The starting design was a 113-residue nanobody directed at a DUF1330 domain-containing protein from a Gammaproteobacteria bacterium. All the structures and changes in binding described here were computed, not measured.

Target sequence: MAAYVIVNDEVLDEGTFSDFRERIGATVEAHGGRYLVRGGSVEVVEGSWSADRVVVVEFDDVGGARAWLNSPEYTELKQIRERSANANVIVVEGV

Starting nanobody: QVQLQESGGGLVQAGGSLRLSCAASGNIDIRDSYGWYRQAPGKEREFVAAIYSDGSTLYADSVKGRFTISRDNAKNTVYLQMNSLKPEDTAVYYCASGYRDYWGQGTQVTVSS

Predicted starting complex, target first:
Amino acid sequence: MAAYVIVNDEVLDEGTFSDFRERIGATVEAHGGRYLVRGGSVEVVEGSWSADRVVVVEFDDVGGARAWLNSPEYTELKQIRERSANANVIVVEGV
Amino acid sequence: QVQLQESGGGLVQAGGSLRLSCAASGNIDIRDSYGWYRQAPGKEREFVAAIYSDGSTLYADSVKGRFTISRDNAKNTVYLQMNSLKPEDTAVYYCASGYRDYWGQGTQVTVSS
Repeated sequence: MAAYVIVNDEVLDEGTFSDFRERIGATVEAHGGRYLVRGGSVEVVEGSWSADRVVVVEFDDVGGARAWLNSPEYTELKQIRERSANANVIVVEGV
Repeated sequence: QVQLQESGGGLVQAGGSLRLSCAASGNIDIRDSYGWYRQAPGKEREFVAAIYSDGSTLYADSVKGRFTISRDNAKNTVYLQMNSLKPEDTAVYYCASGYRDYWGQGTQVTVSS
């Protein structure tokens, strides 16, 4: 079953967040993931949506997603994101 | 606008070595990151290695310990030293700048058994 890591970012410090954005992409691919959404335009159709930037990364399974999220390289870069954005990160299993 | 040109590909026996070069030209920023990707016939392009402006590096697990990425900012050139080559390393190798923003045309690496 494919797994999806979904991130909602509210970017607070664009300069610092840019460093995170430059580095995080290769870590996804190093762990076998691929981007389906990487900060594309967001249109709110119903309800309210509290984040400016949405990311969706697909992995072959939850094991791959967890390996990336627990990796030293992700953990280090997460600190850059934490001081430059408010982020929510979830893992969702596909069909 | 950045132009990238790879060189150094060729035919090599398993266990051998090759050094790929990627010359960057155009609107170069020393703060840019660079990466190597590869694509074997019938497969999707896959990540190989990246080097960032602070000199830090990242490698795919399949090449760790065998490949080394480096950069020479004075020459605007990025290198991939490939050692202990295997038939599975056969692919077209692409240089990229930024996270997949600009690409070279690719250089063929063929590793014979």

Residues are numbered sequentially along each chain, not by an antibody scheme. The nanobody lay mainly along the target helix that carries E22, R23, A26 and E29. In CDR1, S33 hydrogen bonded to target E22. In CDR2, Y52, D54 and S56 gathered around target R23, with D54 forming a salt bridge, while L58 rested on target A26 and T27. Framework F47 covered target A26, E29 and A30.

Target E29 also took hydrogen bonds from the nanobody's Y37 and Y99 and a salt bridge from R100. The Y99 ring, in CDR3, reached past target G25 to the strand residues Y35 and R38.

Each trial mutated the nanobody, starting from the best design so far, called the parent.

## Trial 1: Positions 32 and 52

Swapping in D32->S + Y52->F was predicted to make a stronger binder. D32 had made no steady contact, while S32 grazed target E22. F52 gave up the tyrosine's hydrogen bond to the backbone of target R23, but still lay against that residue and now met A26 too. Removing a negative charge near E22 may have helped, as may the added nonpolar contact. Both mutations were carried forward.

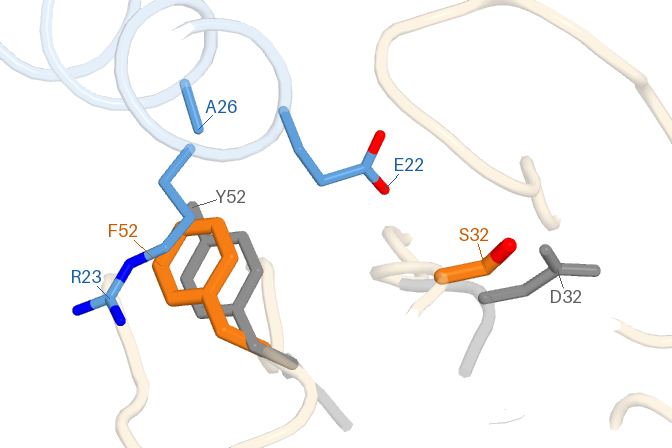
Y52->F and D32->S near target E22, R23 and A26, with old side chains in gray, new ones in orange and target residues in blue. These views use one predicted model apiece and draw its polar contacts as dashes; some don't hold up in repeat predictions, and the text doesn't count them.

## Trial 2: Positions 32, 33 and 100

The modeling suggested that S32->Y + S33->R + R100->H greatly loosened binding relative to the parent. No reliable pose emerged. The small serine that hydrogen bonded to target E22 had become bulky, as had its neighbor. Histidine, shorter than arginine and mostly neutral, was also unlikely to preserve the salt bridge to target E29.

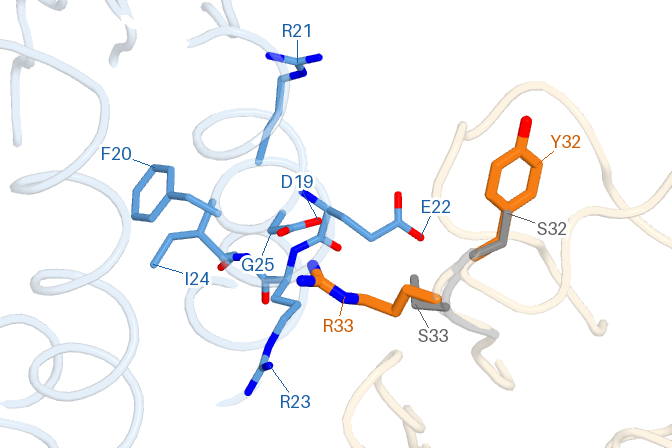
S33->R and S32->Y, laid onto the parent's pose, beside target D19 through G25.

## Trial 3: Positions 52 and 58

With F52->W + L58->Y, predicted binding weakened sharply, and the nanobody could not be placed with confidence. In the parent, F52 lay on target R23 and A26, and L58 on target A26, T27, A30 and E73. Enlarging two side chains that shared this patch may have overcrowded it.

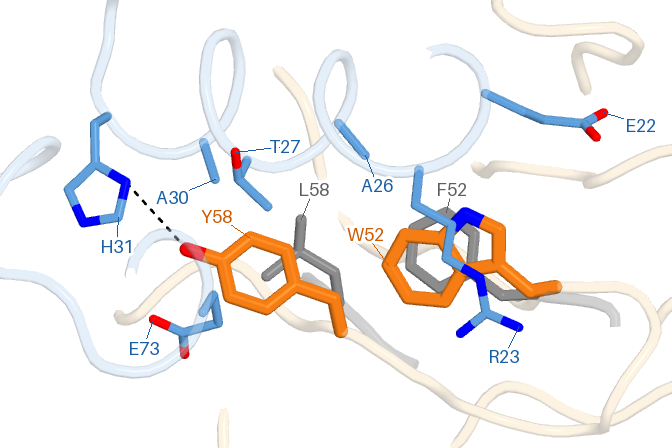
L58->Y and F52->W near target R23, A26, T27, A30 and E73.

## Trial 4: Position 33

With S33->E, the model appeared to bind the target far less tightly. Serine had hydrogen bonded to target E22 through both backbone and side chain, whereas glutamate only brushed E22, R23 and A26. In this parent, those bonds were probably the main hold on E22, and nothing replaced them.

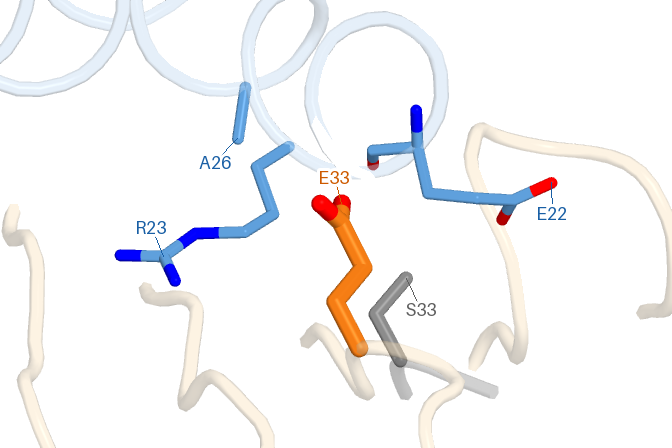
S33->E beside target E22, R23 and A26.

## Trial 5: Three CDR2 positions

Swapping in F52->M + S56->G + L58->E left a much weaker predicted binder, with no dependable pose. The mutations removed a ring from target R23 and A26, took away the hydroxyl bonded to R23, and put an acid where leucine had touched target E73. Any of these could have cost binding.

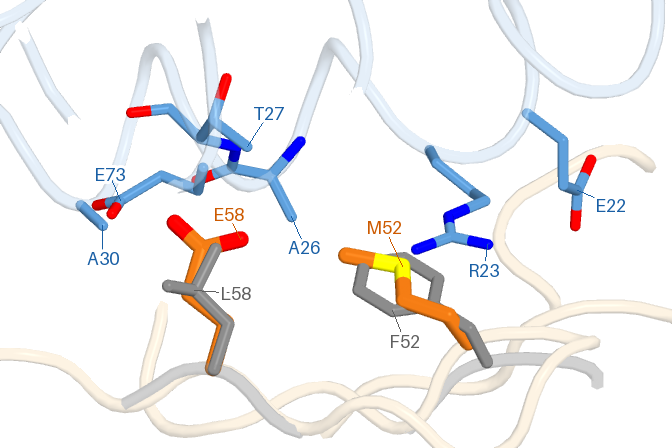
L58->E and F52->M, laid onto the parent's pose, near target R23, A26, T27 and E73.

## Trial 6: Positions 56, 58, 99 and 100

The computation indicated that S56->R + L58->V + Y99->T + R100->N loosened binding severely, leaving the pose uncertain. Threonine could hardly span the tyrosine's reach from target E29 to Y35 and R38, and asparagine had no charge to pair with E29. Meanwhile, arginine replaced a hydrogen-bond partner of the positive target R23, and valine shortened a well-packed side chain.

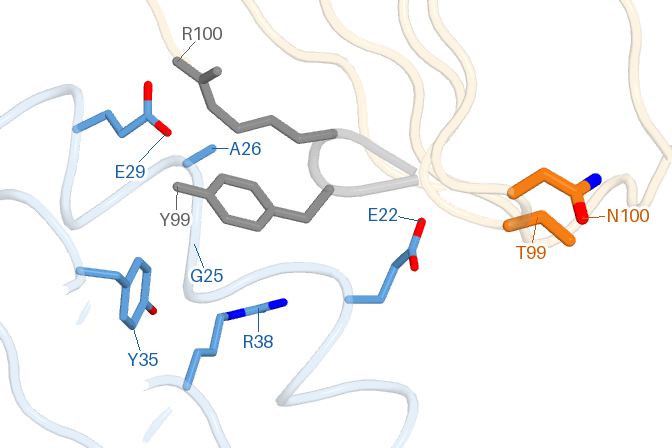
Y99->T and R100->N, laid onto the parent's pose, near target G25, E29, Y35 and R38.

## Trial 7: Positions 32, 53 and 99

With S32->D + S53->R + Y99->W, predicted binding fell steeply. D32 put a negative charge close to target E22, and S33 lost its hydrogen bonds there. W99 kept the tyrosine's packing but bonded to the backbone of target G25 instead of E29, which picked up a bond from nanobody Y37. Position 53 stayed out of steady contact. Repulsion at E22 is a plausible cause, though it was not isolated.

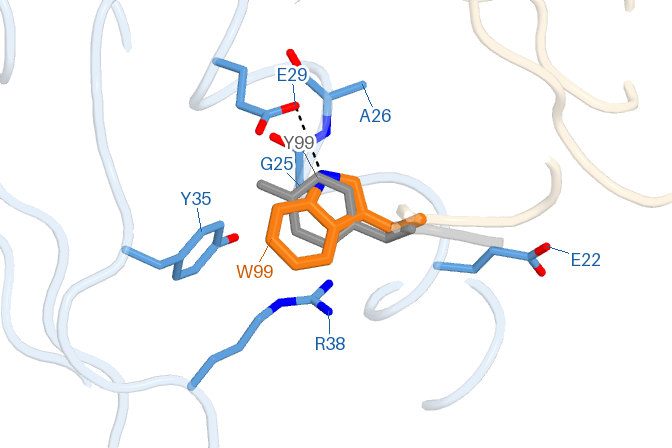
Y99->W among target G25, E29, Y35 and R38.

## Trial 8: Positions 33, 52 and 58

With S33->Y + F52->E + L58->Y, the nanobody appeared in the model to bind much less tightly and had no convincing pose. It had lost the serine bonded to target E22 and the ring covering target R23 and A26. Tyrosine may also have been too large for the leucine's place against the helix.

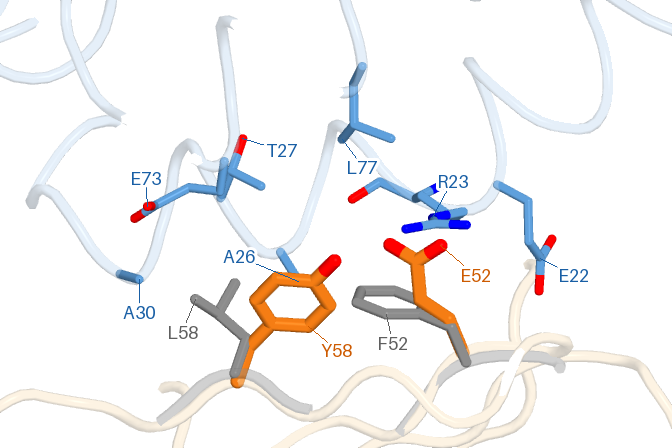
L58->Y and F52->E, laid onto the parent's pose, near target R23, A26, T27 and E73.

## Trial 9: Position 31

Swapping in R31->H produced a stronger predicted binder. Despite its opposite charge, the arginine had only skimmed target E22, whereas histidine settled against it. Nanobody S32 gained a backbone hydrogen bond to E22, and Y99 added contact with target A26. The compact ring seems to have let CDR1 sit more snugly, and H31 joined the parent.

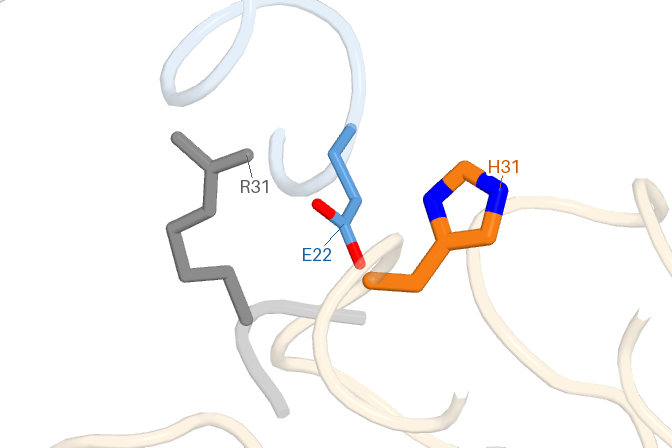
R31->H beside target E22.

## Trial 10: Positions 31, 32, 56 and 58

The modeling suggested that H31->Y + S32->K + S56->W + L58->H loosened binding drastically. No trustworthy pose was found. The two CDR1 residues touching target E22 and the serine at the edge of target R23 had all grown, and a polar ring had replaced the leucine on target A26, T27 and E73. Crowding is one possible explanation.

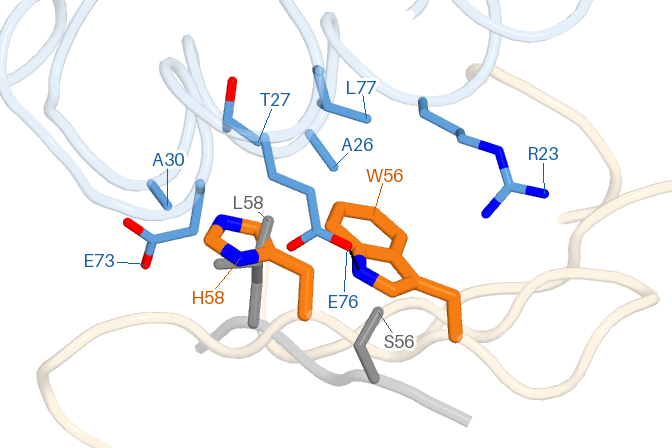
L58->H and S56->W near target R23, A26, T27 and E73.

## Trial 11: Position 32

With S32->L, predicted binding weakened. The backbone hydrogen bond from this position to target E22 disappeared, along with the packing of nanobody H31, and a bond gained between nanobody Y37 and target E29 did not compensate. Leucine has the same backbone as serine, so its bulky, greasy side chain probably shifted the loop.

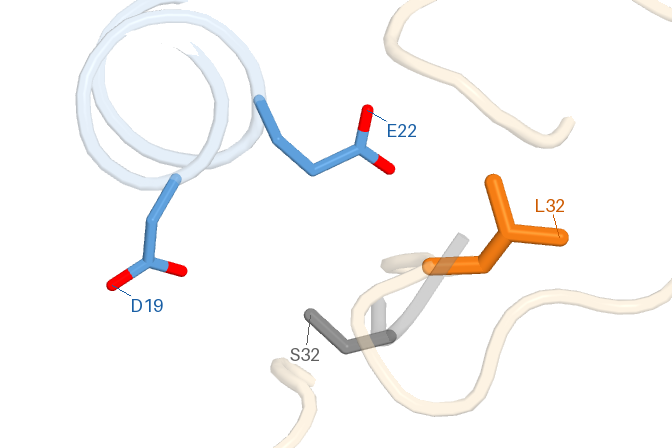
S32->L near target D19 and E22.

## Trial 12: Positions 28, 33 and 56

With I28->T + S33->E + S56->T, the modeled nanobody appeared to bind more tightly, and all three mutations were kept. E33 again lost the serine's hydrogen bonds, but it stayed against target E22 and its neighbors took over. H31 exchanged packing for a hydrogen bond to E22, and S32 gained bonds to target D19 and E22. Neither threonine made steady contact.

S33->E alone had been very costly in trial 4. Having H31 in place may have made the difference, though the threonines could also have contributed.

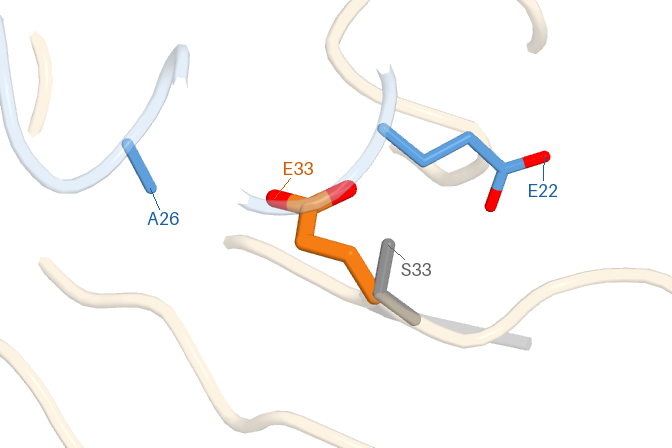
S33->E beside target E22 and A26.

## Trial 13: Position 30

Swapping in I30->F left an about equally good binder, by prediction. Isoleucine had only just reached target E22, and phenylalanine made no steady contact, so there was apparently little to lose. The parent stayed as it was.

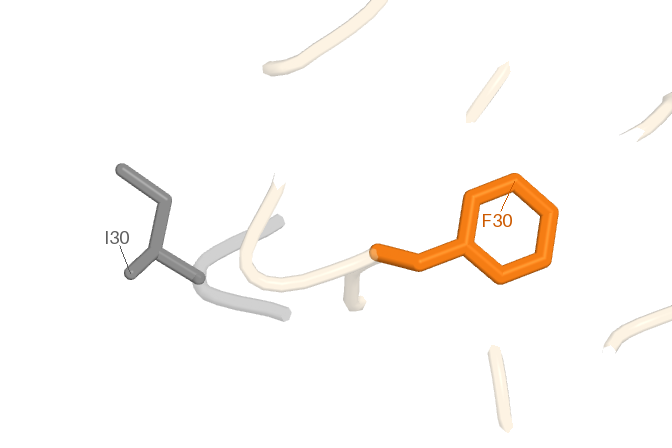
I30->F, with the parent laid onto the new pose and no target residue close enough to draw.

## Trial 14: Positions 31, 33 and 99

The modeled complex suggested that H31->R + E33->T + Y99->F loosened binding. T33 made hydrogen bonds to target E22, but those from position 31 to E22 and from S32 to target D19 and E22 vanished. F99 retained much of the ring's packing but had no hydroxyl for target E29, which nanobody Y37 now engaged. The new contacts apparently did not repay the losses.

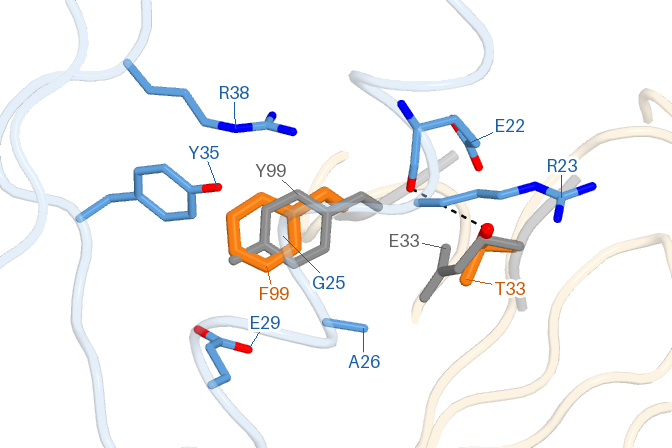
Y99->F and E33->T near target E22, G25, E29, Y35 and R38.

## Trial 15: Positions 30, 32, 99 and 100

With I30->T + S32->R + Y99->W + R100->K, predicted binding dropped a long way. R32 merely grazed target E22, losing the serine's bonds to D19 and E22, and nanobody H31 lost its bond too. W99 again bonded to the backbone of target G25 in place of E29, while nanobody Y37 bonded to E29. K100 preserved the salt bridge and T30 made no steady contact, so suspicion falls mainly on positions 32 and 99.

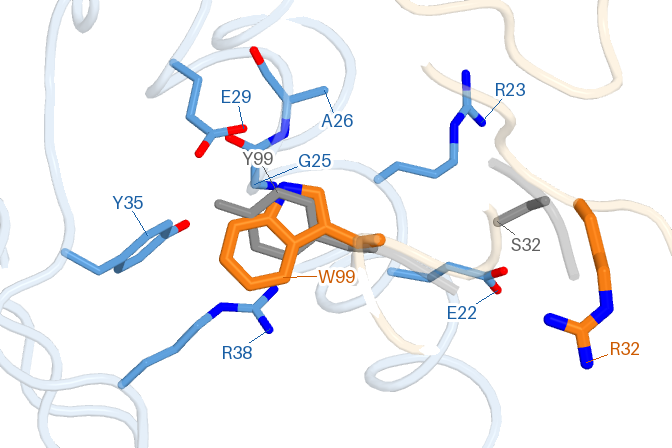
Y99->W and S32->R near target E22, R23, G25, E29 and Y35.

## Trial 16: Position 53

With S53->L, the model appeared to bind about as tightly as the parent. Neither side chain at this CDR2 position touched the target steadily, so the added nonpolar surface presumably had nothing to cover. The mutation was not kept.

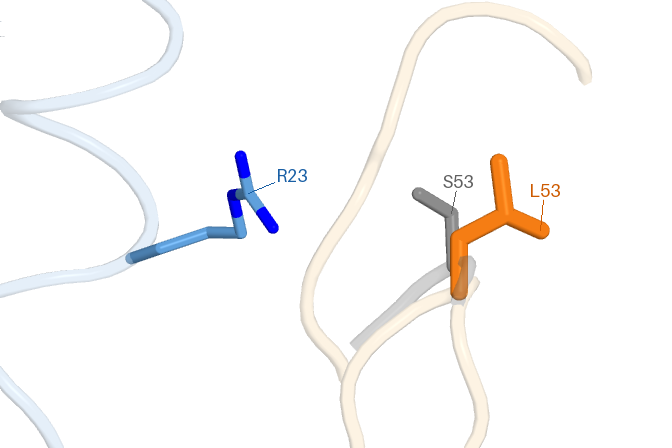
S53->L near target R23.

## Trial 17: Positions 31, 32, 98 and 99

Swapping in H31->R + S32->Y + G98->R + Y99->W gave a far weaker predicted binder with no credible pose. All four original residues had touched target E22, G98 only faintly, and all were enlarged. Crowding and lost hydrogen bonds may have outweighed any attraction between the new arginines and that acid.

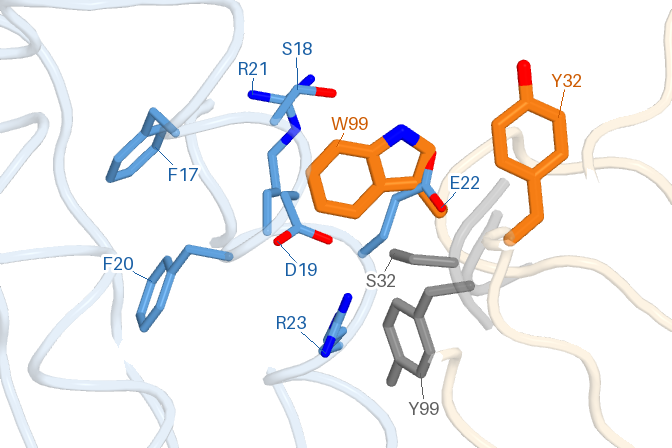
Y99->W and S32->Y, laid onto the parent's pose, near target F17 through R23.

## Trial 18: Positions 29, 30, 34 and 101

The modeled complex suggested that D29->E + I30->F + Y34->T + D101->E tightened binding, and the set was kept. The mutated residues' own contacts do not explain this: the three in CDR1 made no steady contact, and E101 brought a like charge near target E22. However, nanobody H31 now packed against E22, and E33 against target R23 and A26, hinting that the loop had resettled. I30->F alone had changed little, and the other mutations were not tested separately.

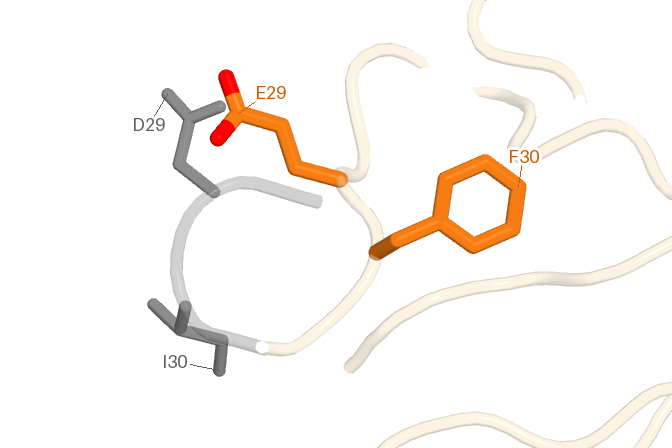
I30->F and D29->E, with the parent laid onto the new pose and no target residue close enough to draw.

## The resulting design

The best design overall came from trial 18 and included the mutations from trials 1, 9 and 12. It was predicted to bind far better than the start, with a confidently modeled interface.

Final nanobody: QVQLQESGGGLVQAGGSLRLSCAASGNTEFHSETGWYRQAPGKEREFVAAIFSDGTTLYADSVKGRFTISRDNAKNTVYLQMNSLKPEDTAVYYCASGYREYWGQGTQVTVSS

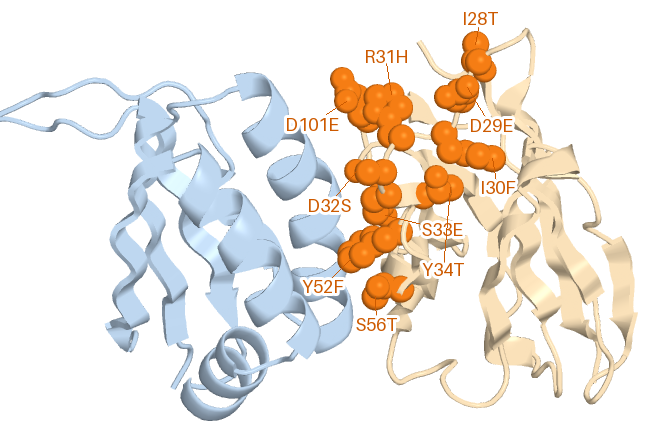
The final complex, with the target in pale blue, the nanobody in pale orange and the side chains that differ from the start as orange spheres.

## What this target wants

The predictions favor compact hydrogen-bonding residues at target D19 and E22, supplied here by nanobody H31 and S32. Arginine at 31 and leucine at 32 each did worse when compared alone. Position 33 depended on context, with glutamate acceptable in a design where its neighbors held E22.

Along the middle of the helix, the predictions favor nonpolar cover: nanobody F47 over target A26, E29 and A30, F52 against target R23 and L77, and L58 over target A26, T27, A30 and E73. Charge pairing completed the interface, with nanobody D54 meeting target R23 and R100 meeting target E29. Y99 offered both a ring reaching target Y35 and R38 and a hydroxyl for E29. Every variant that replaced F52, L58, Y99 or R100 fared worse, although each carried other mutations too, and F47 and D54 were never varied.

The predictions argue against bulk or charge at position 32, larger or charged replacements at 52 and 58, and giving up hydrogen bonds to target E22 without replacing them. Like charges were not always ruinous, since the final design had E101 near target E22 and D54 near target E76. Adding nonpolar bulk alone at the outlying positions 30 and 53 brought no predicted gain.